Editing a nanobody against a bacterial NAD(P)-dependent dehydrogenase

The target, a member of the short-subunit alcohol dehydrogenase family: MGKLEGKVAVITGGSSGMALASAMLFVEEGAYVFITGRKQEQLDEAVKLIGRNVTGVRGDAANLDDLDRLFDTVKREKGKIDVLFATLARARPPHWARLPSSTSMRPST

The starting nanobody, numbered sequentially along the chain: QVQLQESGGGLVQAGGSLRLSCAASGSIGIILLSTWYRQAPGKQREWVATMNYRGRTTYASSVEGRFTLSRDNAKNTVYLQMNSLKPEDTAVYYCNLVDIDGEYWGQGTQVTVSS

Here is the predicted structure of the unmutated complex.
Amino acid sequence: MGKLEGKVAVITGGSSGMALASAMLFVEEGAYVFITGRKQEQLDEAVKLIGRNVTGVRGDAANLDDLDRLFDTVKREKGKIDVLFATLARARPPHWARLPSSTSMRPST
Amino acid sequence: QVQLQESGGGLVQAGGSLRLSCAASGSIGIILLSTWYRQAPGKQREWVATMNYRGRTTYASSVEGRFTLSRDNAKNTVYLQMNSLKPEDTAVYYCNLVDIDGEYWGQGTQVTVSS
Repeated sequence: MGKLEGKVAVITGGSSGMALASAMLFVEEGAYVFITGRKQEQLDEAVKLIGRNVTGVRGDAANLDDLDRLFDTVKREKGKIDVLFATLARARPPHWARLPSSTSMRPST
Repeated sequence: QVQLQESGGGLVQAGGSLRLSCAASGSIGIILLSTWYRQAPGKQREWVATMNYRGRTTYASSVEGRFTLSRDNAKNTVYLQMNSLKPEDTAVYYCNLVDIDGEYWGQGTQVTVSS
């Protein structure tokens, strides 16, 4: 029996990165999770990766109307929220991802 | 401290194949997620493929059927096998790994597909 059995979690940005990893681990511990993401394809694929006890709700966590819709969905389907894992701002691509580091030298680091 | 090293990029003719590797060094834990992204000049970063800790994979529709993720947990290395390459696949490819402690990014490896 997992530590989160019977709990309902909402995880913003849960279609990628640490938020997706957290969603997977929450489900492994018995939670039901709601995840959000702005891009429908990536959100749908994240739901498939998690595999069970998950609902995807398309939306931007920085948009208040999208948040209202998310919470209305959770209220309608589960009636409670026990855990909220929120990212307050959408991360931009890291600058180093756009700049090849030390390409004039053989980077081994 | 975890560092990622991508390798395997290069120049290849359309229809060819490349295998990208992403090797983690340092004290990385169990890899929960492995993701490849790519970015062509002047375009936004694009999600390519993700694999979870159970080995379940998902792919962007633009690469499904042509690209395959795999891993070697003993070496903390993730692979992207890219077959039937097209000029549209030309980009810098970035590896992203997530463990319990953090999220890590490689520096990128260039893939150039000539027509």

Nothing here is measured in a lab: the structures and the effects of the edits are all computer predictions.

The first trial, L33V, gives a predicted loss against the starting design, which is our initial template. The binder's Leu33 sits in CDR1 and packs against Leu20, Ala21 and Met24, a greasy patch on a target helix. Valine is also hydrophobic but is a carbon shorter. The variant has no reliable docked position, so its contacts can't be read, and leucine stays.

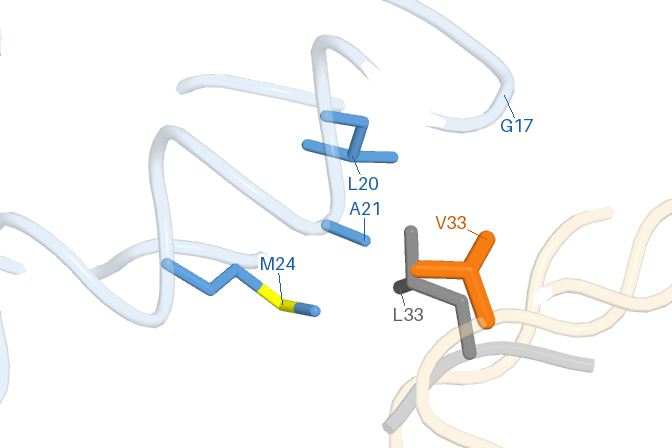
L33V near the target's Leu20, Ala21 and Met24, with the old side chain in gray, the new one in orange and target residues in blue. The close-ups each come from a single predicted structure, whose polar contacts are dashed; the text goes by what most predictions agree on, which may be fewer bonds.

With L33F, predicted affinity is lower than the template's. Phenylalanine offers the same patch more hydrophobic surface, but as a broad, rigid ring. Again the complex isn't modelled with any confidence. The ring may be too bulky for the space that leucine occupies.

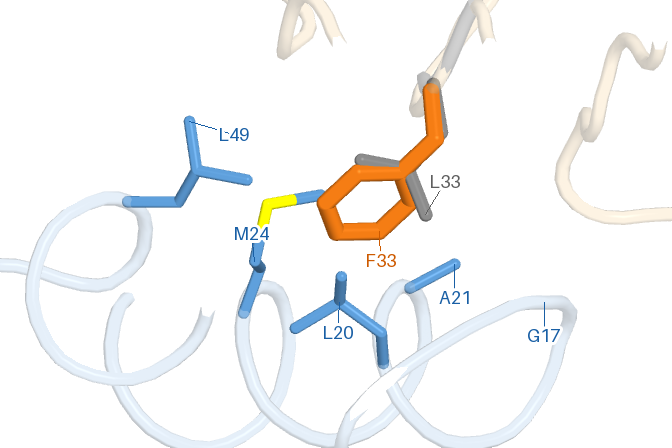
L33F overlaid on the template's pose, near the target's Leu20, Ala21 and Met24.

L33P and V98K together come out as a predicted loss. In the template, the binder's Val98 in CDR3 rests on the target's Gly17 and Met18. Lysine brings a charge to that nonpolar contact, while proline constrains the CDR1 backbone and replaces Leu33's packing side chain. No dependable pose emerges, and either edit could be responsible.

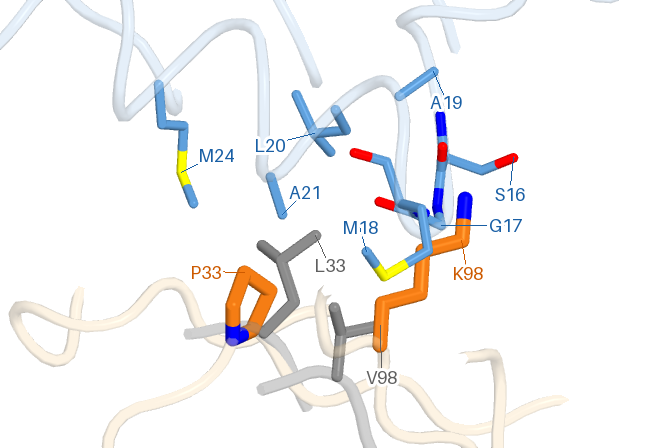
L33P and V98K overlaid on the template's pose, with the target's Gly17, Met18, Leu20, Ala21 and Met24.

L33A lowers predicted affinity. Alanine leaves just a methyl group where leucine reaches the target's Leu20, Ala21 and Met24. The variant's placement is uncertain, but a reasonable inference is that so small a side chain covers too little of the patch.

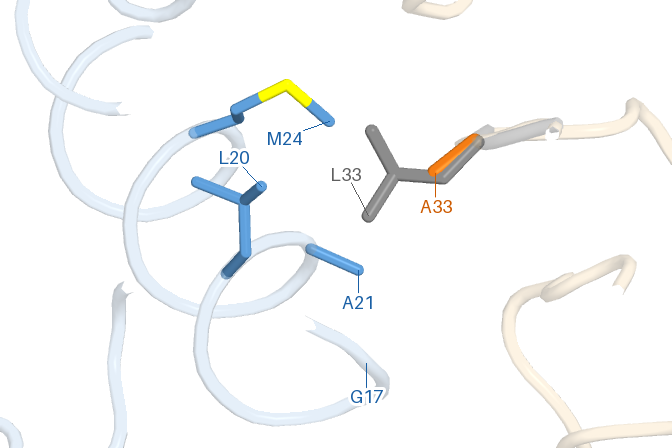
L33A overlaid on the template's pose, beside the target's Leu20, Ala21 and Met24.

The next trial pairs T50A with G102V, for a predicted loss. The binder's Thr50 in CDR2 packs against the target's Leu49, and Gly102 in CDR3 only grazes Met18. Alanine trims the former, while valine adds bulk and limits backbone freedom at the latter. With two edits and no trustworthy pose, the cause stays open.

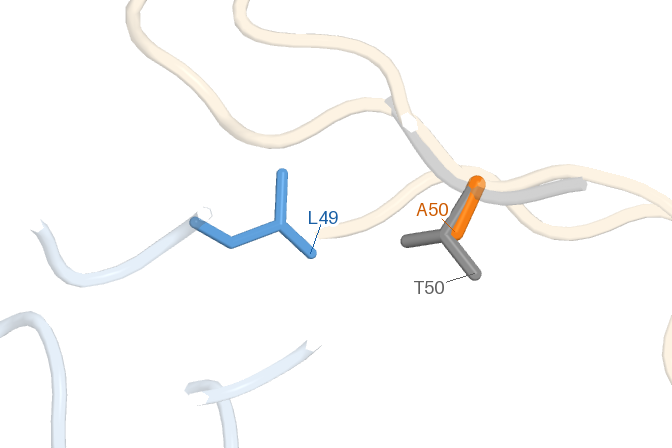
T50A overlaid on the template's pose, next to the target's Leu49.

R54H brings a predicted gain. The binder's Arg54 in CDR2 forms a salt bridge with the target's Glu28, and the shorter, mostly neutral histidine makes a hydrogen bond to it instead. The neighboring binder residue Tyr53 also picks up packing against the target's Leu25. Perhaps histidine lets the loop settle more closely against the helix, making up for the lost charge pair. This design becomes the template.

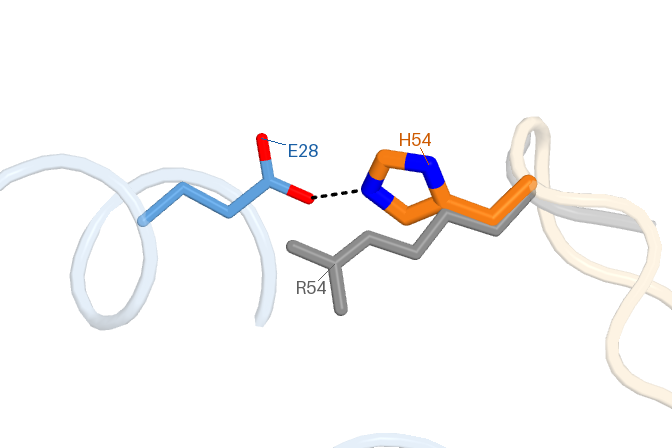
R54H and the target's Glu28.

N52V causes a large predicted loss. The binder's Asn52 in CDR2 lies against the target's Met24 and Leu49, so a hydrophobic replacement looks reasonable on paper. But valine branches close to the backbone and lacks asparagine's amide, which in the starting design hydrogen bonds to the Leu49 backbone. Shape or polarity may matter here, though the variant docks too uncertainly to tell which.

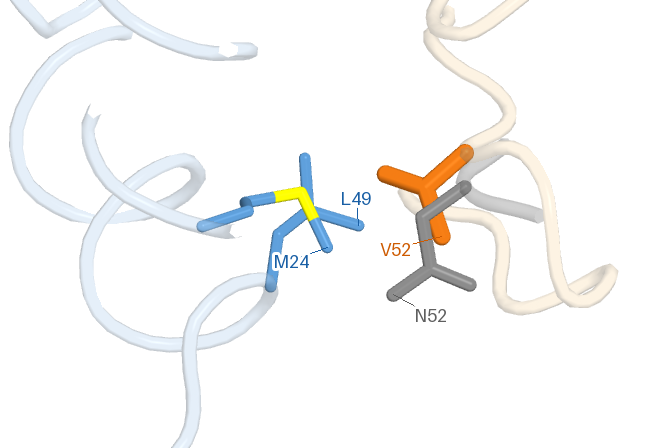
N52V with the target's Met24 and Leu49.

Predicted affinity is higher with Y53K and T57A, both in CDR2. The binder's Tyr53 packs on the target's Met24 and Leu25, whereas Lys53 trades that packing for a salt bridge to Glu28. Position 57 hardly reaches the target's Leu49 as either threonine or alanine. The new charge pair is the more obvious explanation, but neither edit is tested alone, so the gain belongs to the pair. Both go into the template.

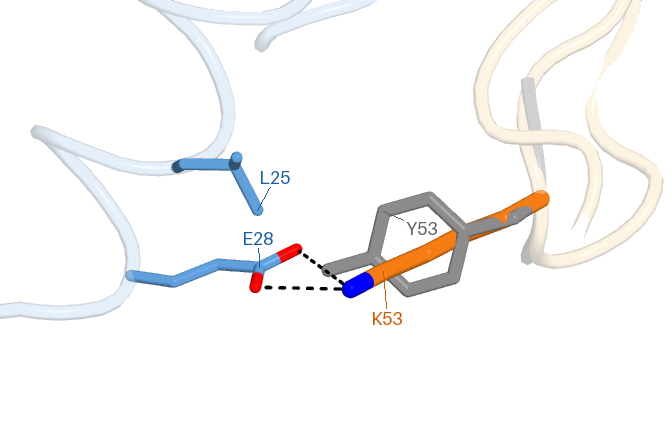
Y53K near the target's Leu25 and Glu28, with the previous binder overlaid on the new pose.

Combining N52R with K53F makes predicted affinity much lower. Arginine puts a long, charged side chain where the binder's compact Asn52 meets the target's Met24 and Leu49. Phenylalanine cannot keep Lys53's salt bridge to Glu28. Either could be costly, and the modelled complex is too uncertain to separate them.

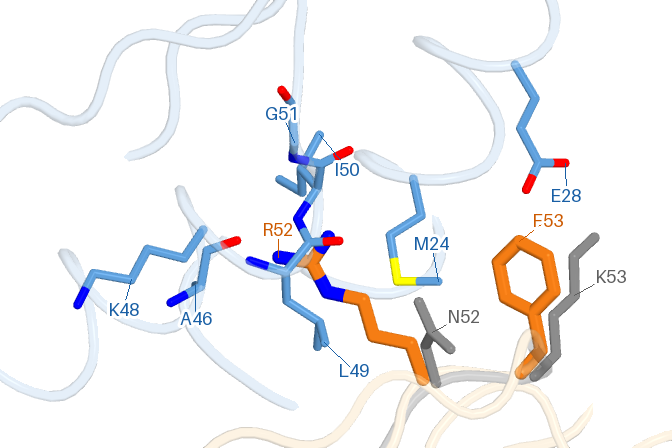
N52R and K53F overlaid on the template's pose, with the target's Met24, Glu28 and Leu49.

H54R, which restores the original arginine, is a large predicted loss. In this template the binder's Lys53 holds the target's Glu28, and His54 makes only marginal contact with it. Arg54 is just as marginal and doesn't recover its old salt bridge. Those contacts don't explain the size of the drop, though an unpaired positive charge beside Lys53 may be unfavorable. His54 stays.

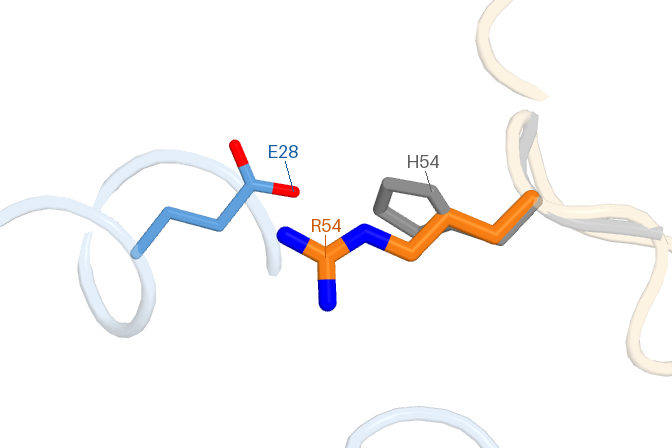
H54R beside the target's Glu28.

Predicted affinity falls sharply with V98L. The binder's Val98 sits against the target's Gly17 and Met18, and since glycine has no side chain, that means a close approach to the target backbone. Leucine keeps the hydrophobic character but reaches farther. It may not fit so shallow a spot, although there is no credible pose to confirm a clash.

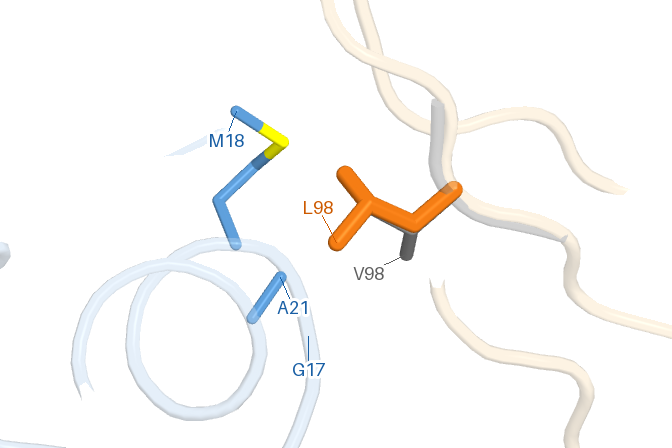
V98L overlaid on the template's pose, near the target's Gly17, Met18 and Ala21.

T58S gives a predicted loss. The binder's Thr58 in CDR2 packs against the target's Glu45 and Leu49. Serine keeps those contacts and adds a hydrogen bond to Glu45, but the binder shifts on the target. Threonine's methyl group may help seat the loop, and an extra hydrogen bond evidently doesn't guarantee a better design.

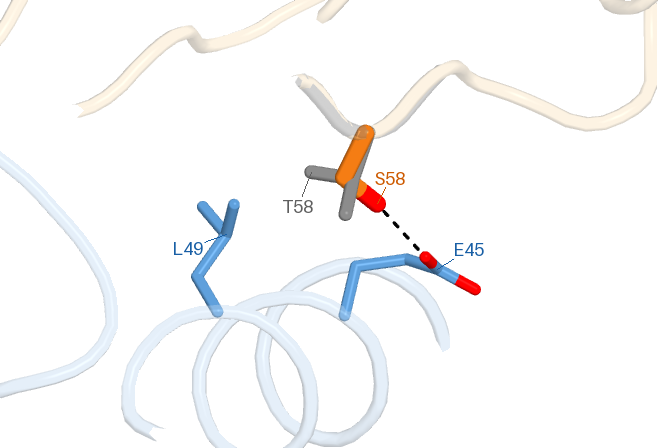
T58S with the target's Glu45 and Leu49.

G102M leaves predicted affinity about the same. The binder's Gly102 only brushes the target's Met18, and methionine does no more despite its length. This CDR3 position seems to sit at the rim of the interface, where the added side chain finds little to pack against. The template keeps glycine.

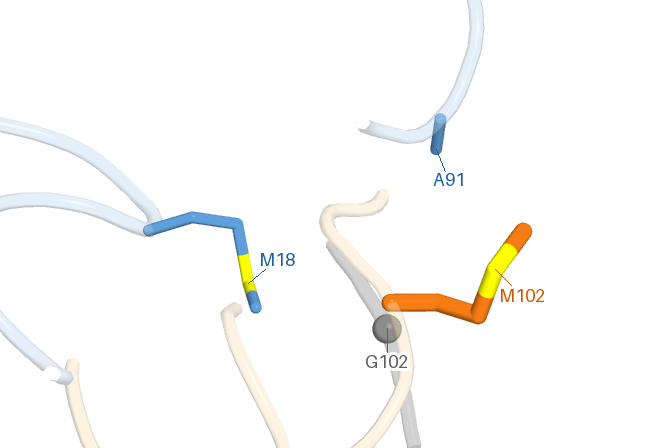
G102M near the target's Met18 and Ala91.

R56L makes no clear difference to predicted affinity. The binder's Arg56 in CDR2 hydrogen bonds to the backbone of the target's Lys48 and packs on Leu49. Leucine loses the bond and keeps the packing. Either that bond contributes little or leucine's hydrophobic contact offsets its loss. The edit isn't carried forward.

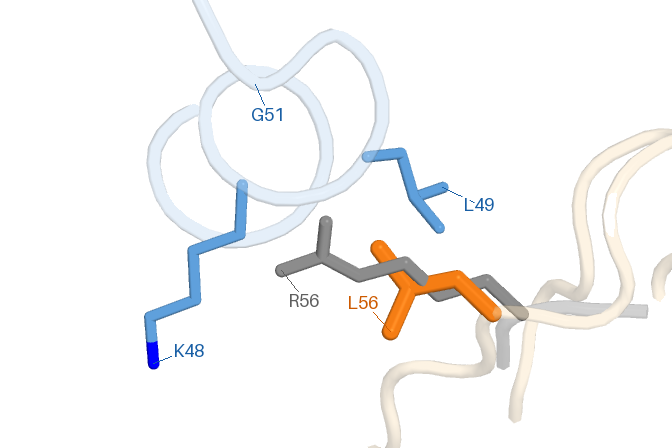
R56L with the target's Lys48, Leu49 and Gly51.

For L33M, the result is lower predicted affinity. Methionine packs against the target's Leu20, Ala21 and Met24, just as the binder's Leu33 does, so the contacts alone don't account for the loss. A longer, unbranched, more flexible side chain may fit the patch less snugly.

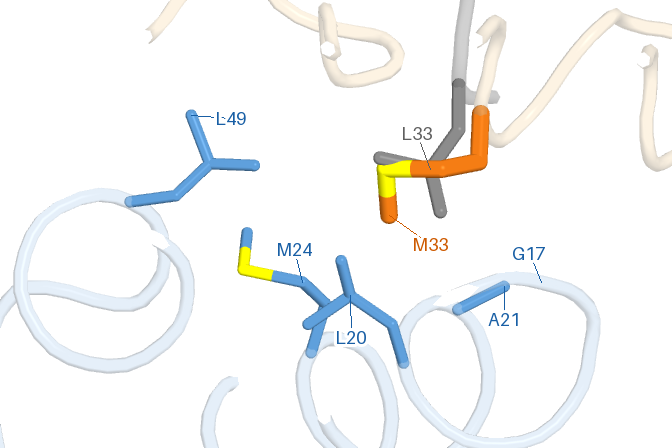
L33M against the target's Leu20, Ala21 and Met24.

L33G with Y59A produces a large predicted loss. Glycine removes the binder side chain that covers the target's Leu20, Ala21 and Met24, and it loosens CDR1. Alanine removes the ring of Tyr59 in CDR2, which only skims the target's Glu41 and Glu45. The variant has no convincing pose. The earlier L33A loss makes position 33 a suspect, but Y59A may contribute too.

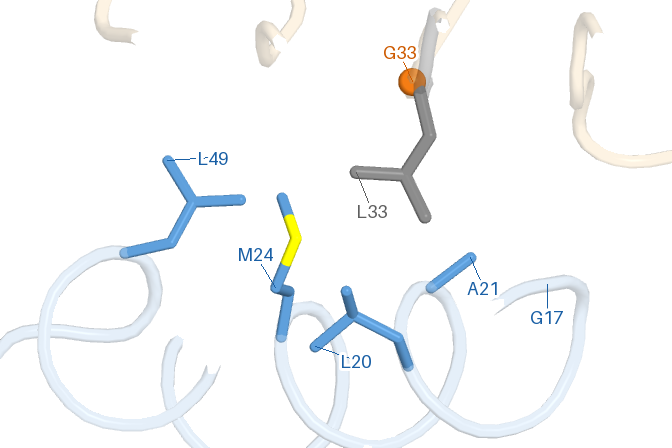
L33G overlaid on the template's pose, near the target's Leu20, Ala21 and Met24.

L33V, tried on the current template, is a predicted gain. Valine keeps leucine's packing on the target's Leu20, Ala21 and Met24, and the binder's framework residue Tyr37 gains a hydrogen bond to the target's Gln42. This same edit was a predicted loss in the first trial, before Y53K, R54H and T57A were present. One reading is that the revised CDR2 holds the binder well enough for a shorter side chain to let the framework settle closer. Val33 joins the template.

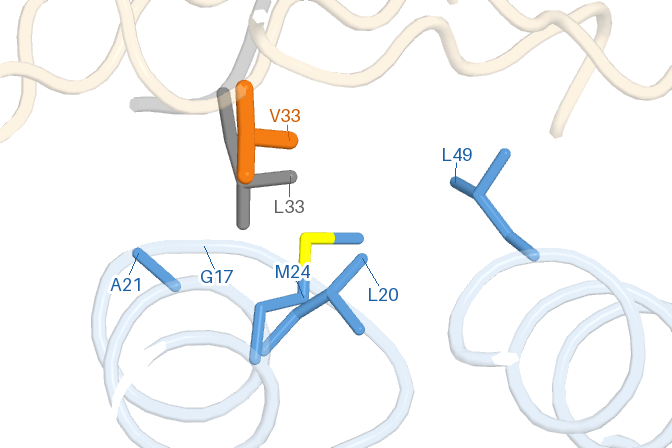
L33V against the target's Leu20, Ala21 and Met24.

With N96Q, predicted affinity is essentially unchanged. The binder's Asn96 in CDR3 is barely in reach of the target's Gly17, and the longer glutamine is no more engaged. Elsewhere, the binder's Glu103 gains a hydrogen bond to the backbone of the target's Met18, without a clear net benefit. Asparagine stays.

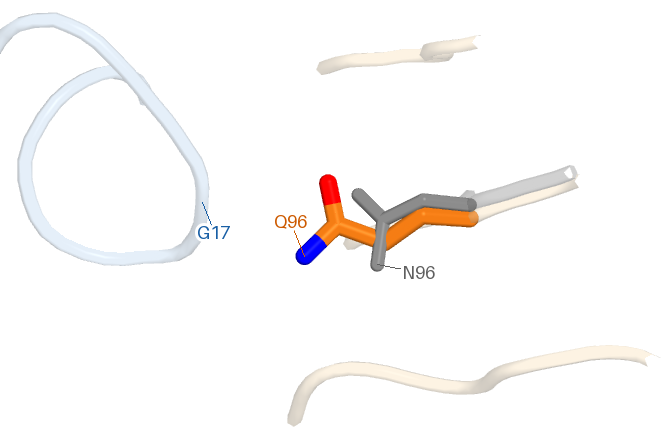
N96Q near the target's Gly17.

Y59H is about neutral for predicted affinity. Like the binder's Tyr59, histidine has only glancing contact with the target's Glu41 and Glu45. Farther off, the binder's Trp105 gains packing on the target's Pro94, while Tyr37 loses its hydrogen bond to Gln42. These changes may roughly cancel, and the template keeps tyrosine.

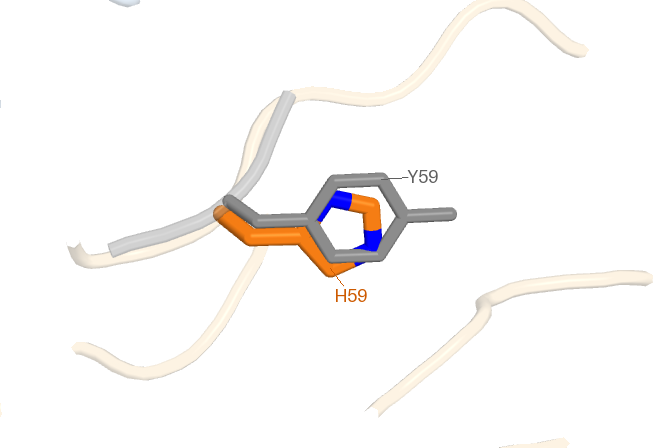
Y59H, with no target residue close enough to be drawn.

The best design overall carries L33V, Y53K, R54H and T57A. Its predicted affinity is much higher than the starting design's, though the modelled interface is only moderately confident.

Its sequence is: QVQLQESGGGLVQAGGSLRLSCAASGSIGIILVSTWYRQAPGKQREWVATMNKHGRATYASSVEGRFTLSRDNAKNTVYLQMNSLKPEDTAVYYCNLVDIDGEYWGQGTQVTVSS

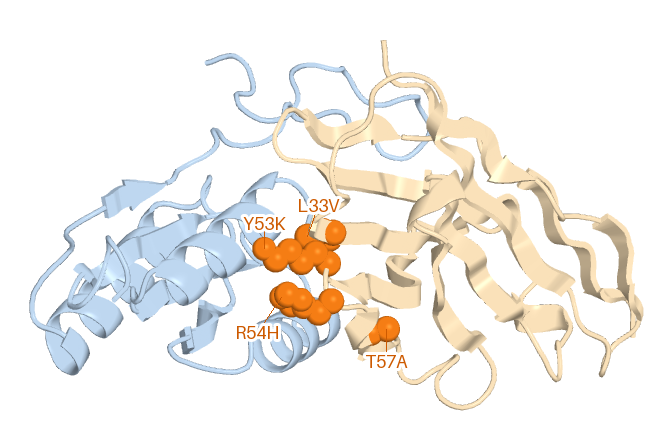
The whole final complex, with the target in pale blue, the binder in pale orange and the side chains that differ from the start as orange spheres.

So what does this target want? The predictions favor compact hydrophobic side chains on its Gly17 to Met24 stretch. The binder's Leu32 meets Ala21, Val33 covers Leu20, Ala21 and Met24, and Val98 lies on Gly17 and Met18, as does Glu103. At binder position 33 they favor a branched aliphatic residue, leucine with the original CDR2 and valine with the revised one, over alanine, phenylalanine or methionine. At 98, even the small step up to leucine is one to avoid.

At the target's Glu28, the predictions favor a single positive partner, the binder's Lys53 (introduced along with Ala57), with histidine rather than arginine beside it at 54. Around the target's Leu49, they favor keeping the binder's small polar Asn52 and the methyl-bearing Thr58, with Thr50 and Arg56 adding packing. Avoid valine at 52 and serine at 58. The binder's framework completes the modelled interface, with Trp47 lying across the target's Glu41, Gln42 and Glu45, and Tyr37 and Ser61 hydrogen bonding to Gln42 and Glu41 respectively.

Binder positions 56, 59, 96 and 102 each tolerate the single edit tried there, with no clear predicted gain. The predictions favor a close fit at the central contacts over extra bulk or extra hydrogen bonds, and the best side chain at one position can depend on the rest of the binder.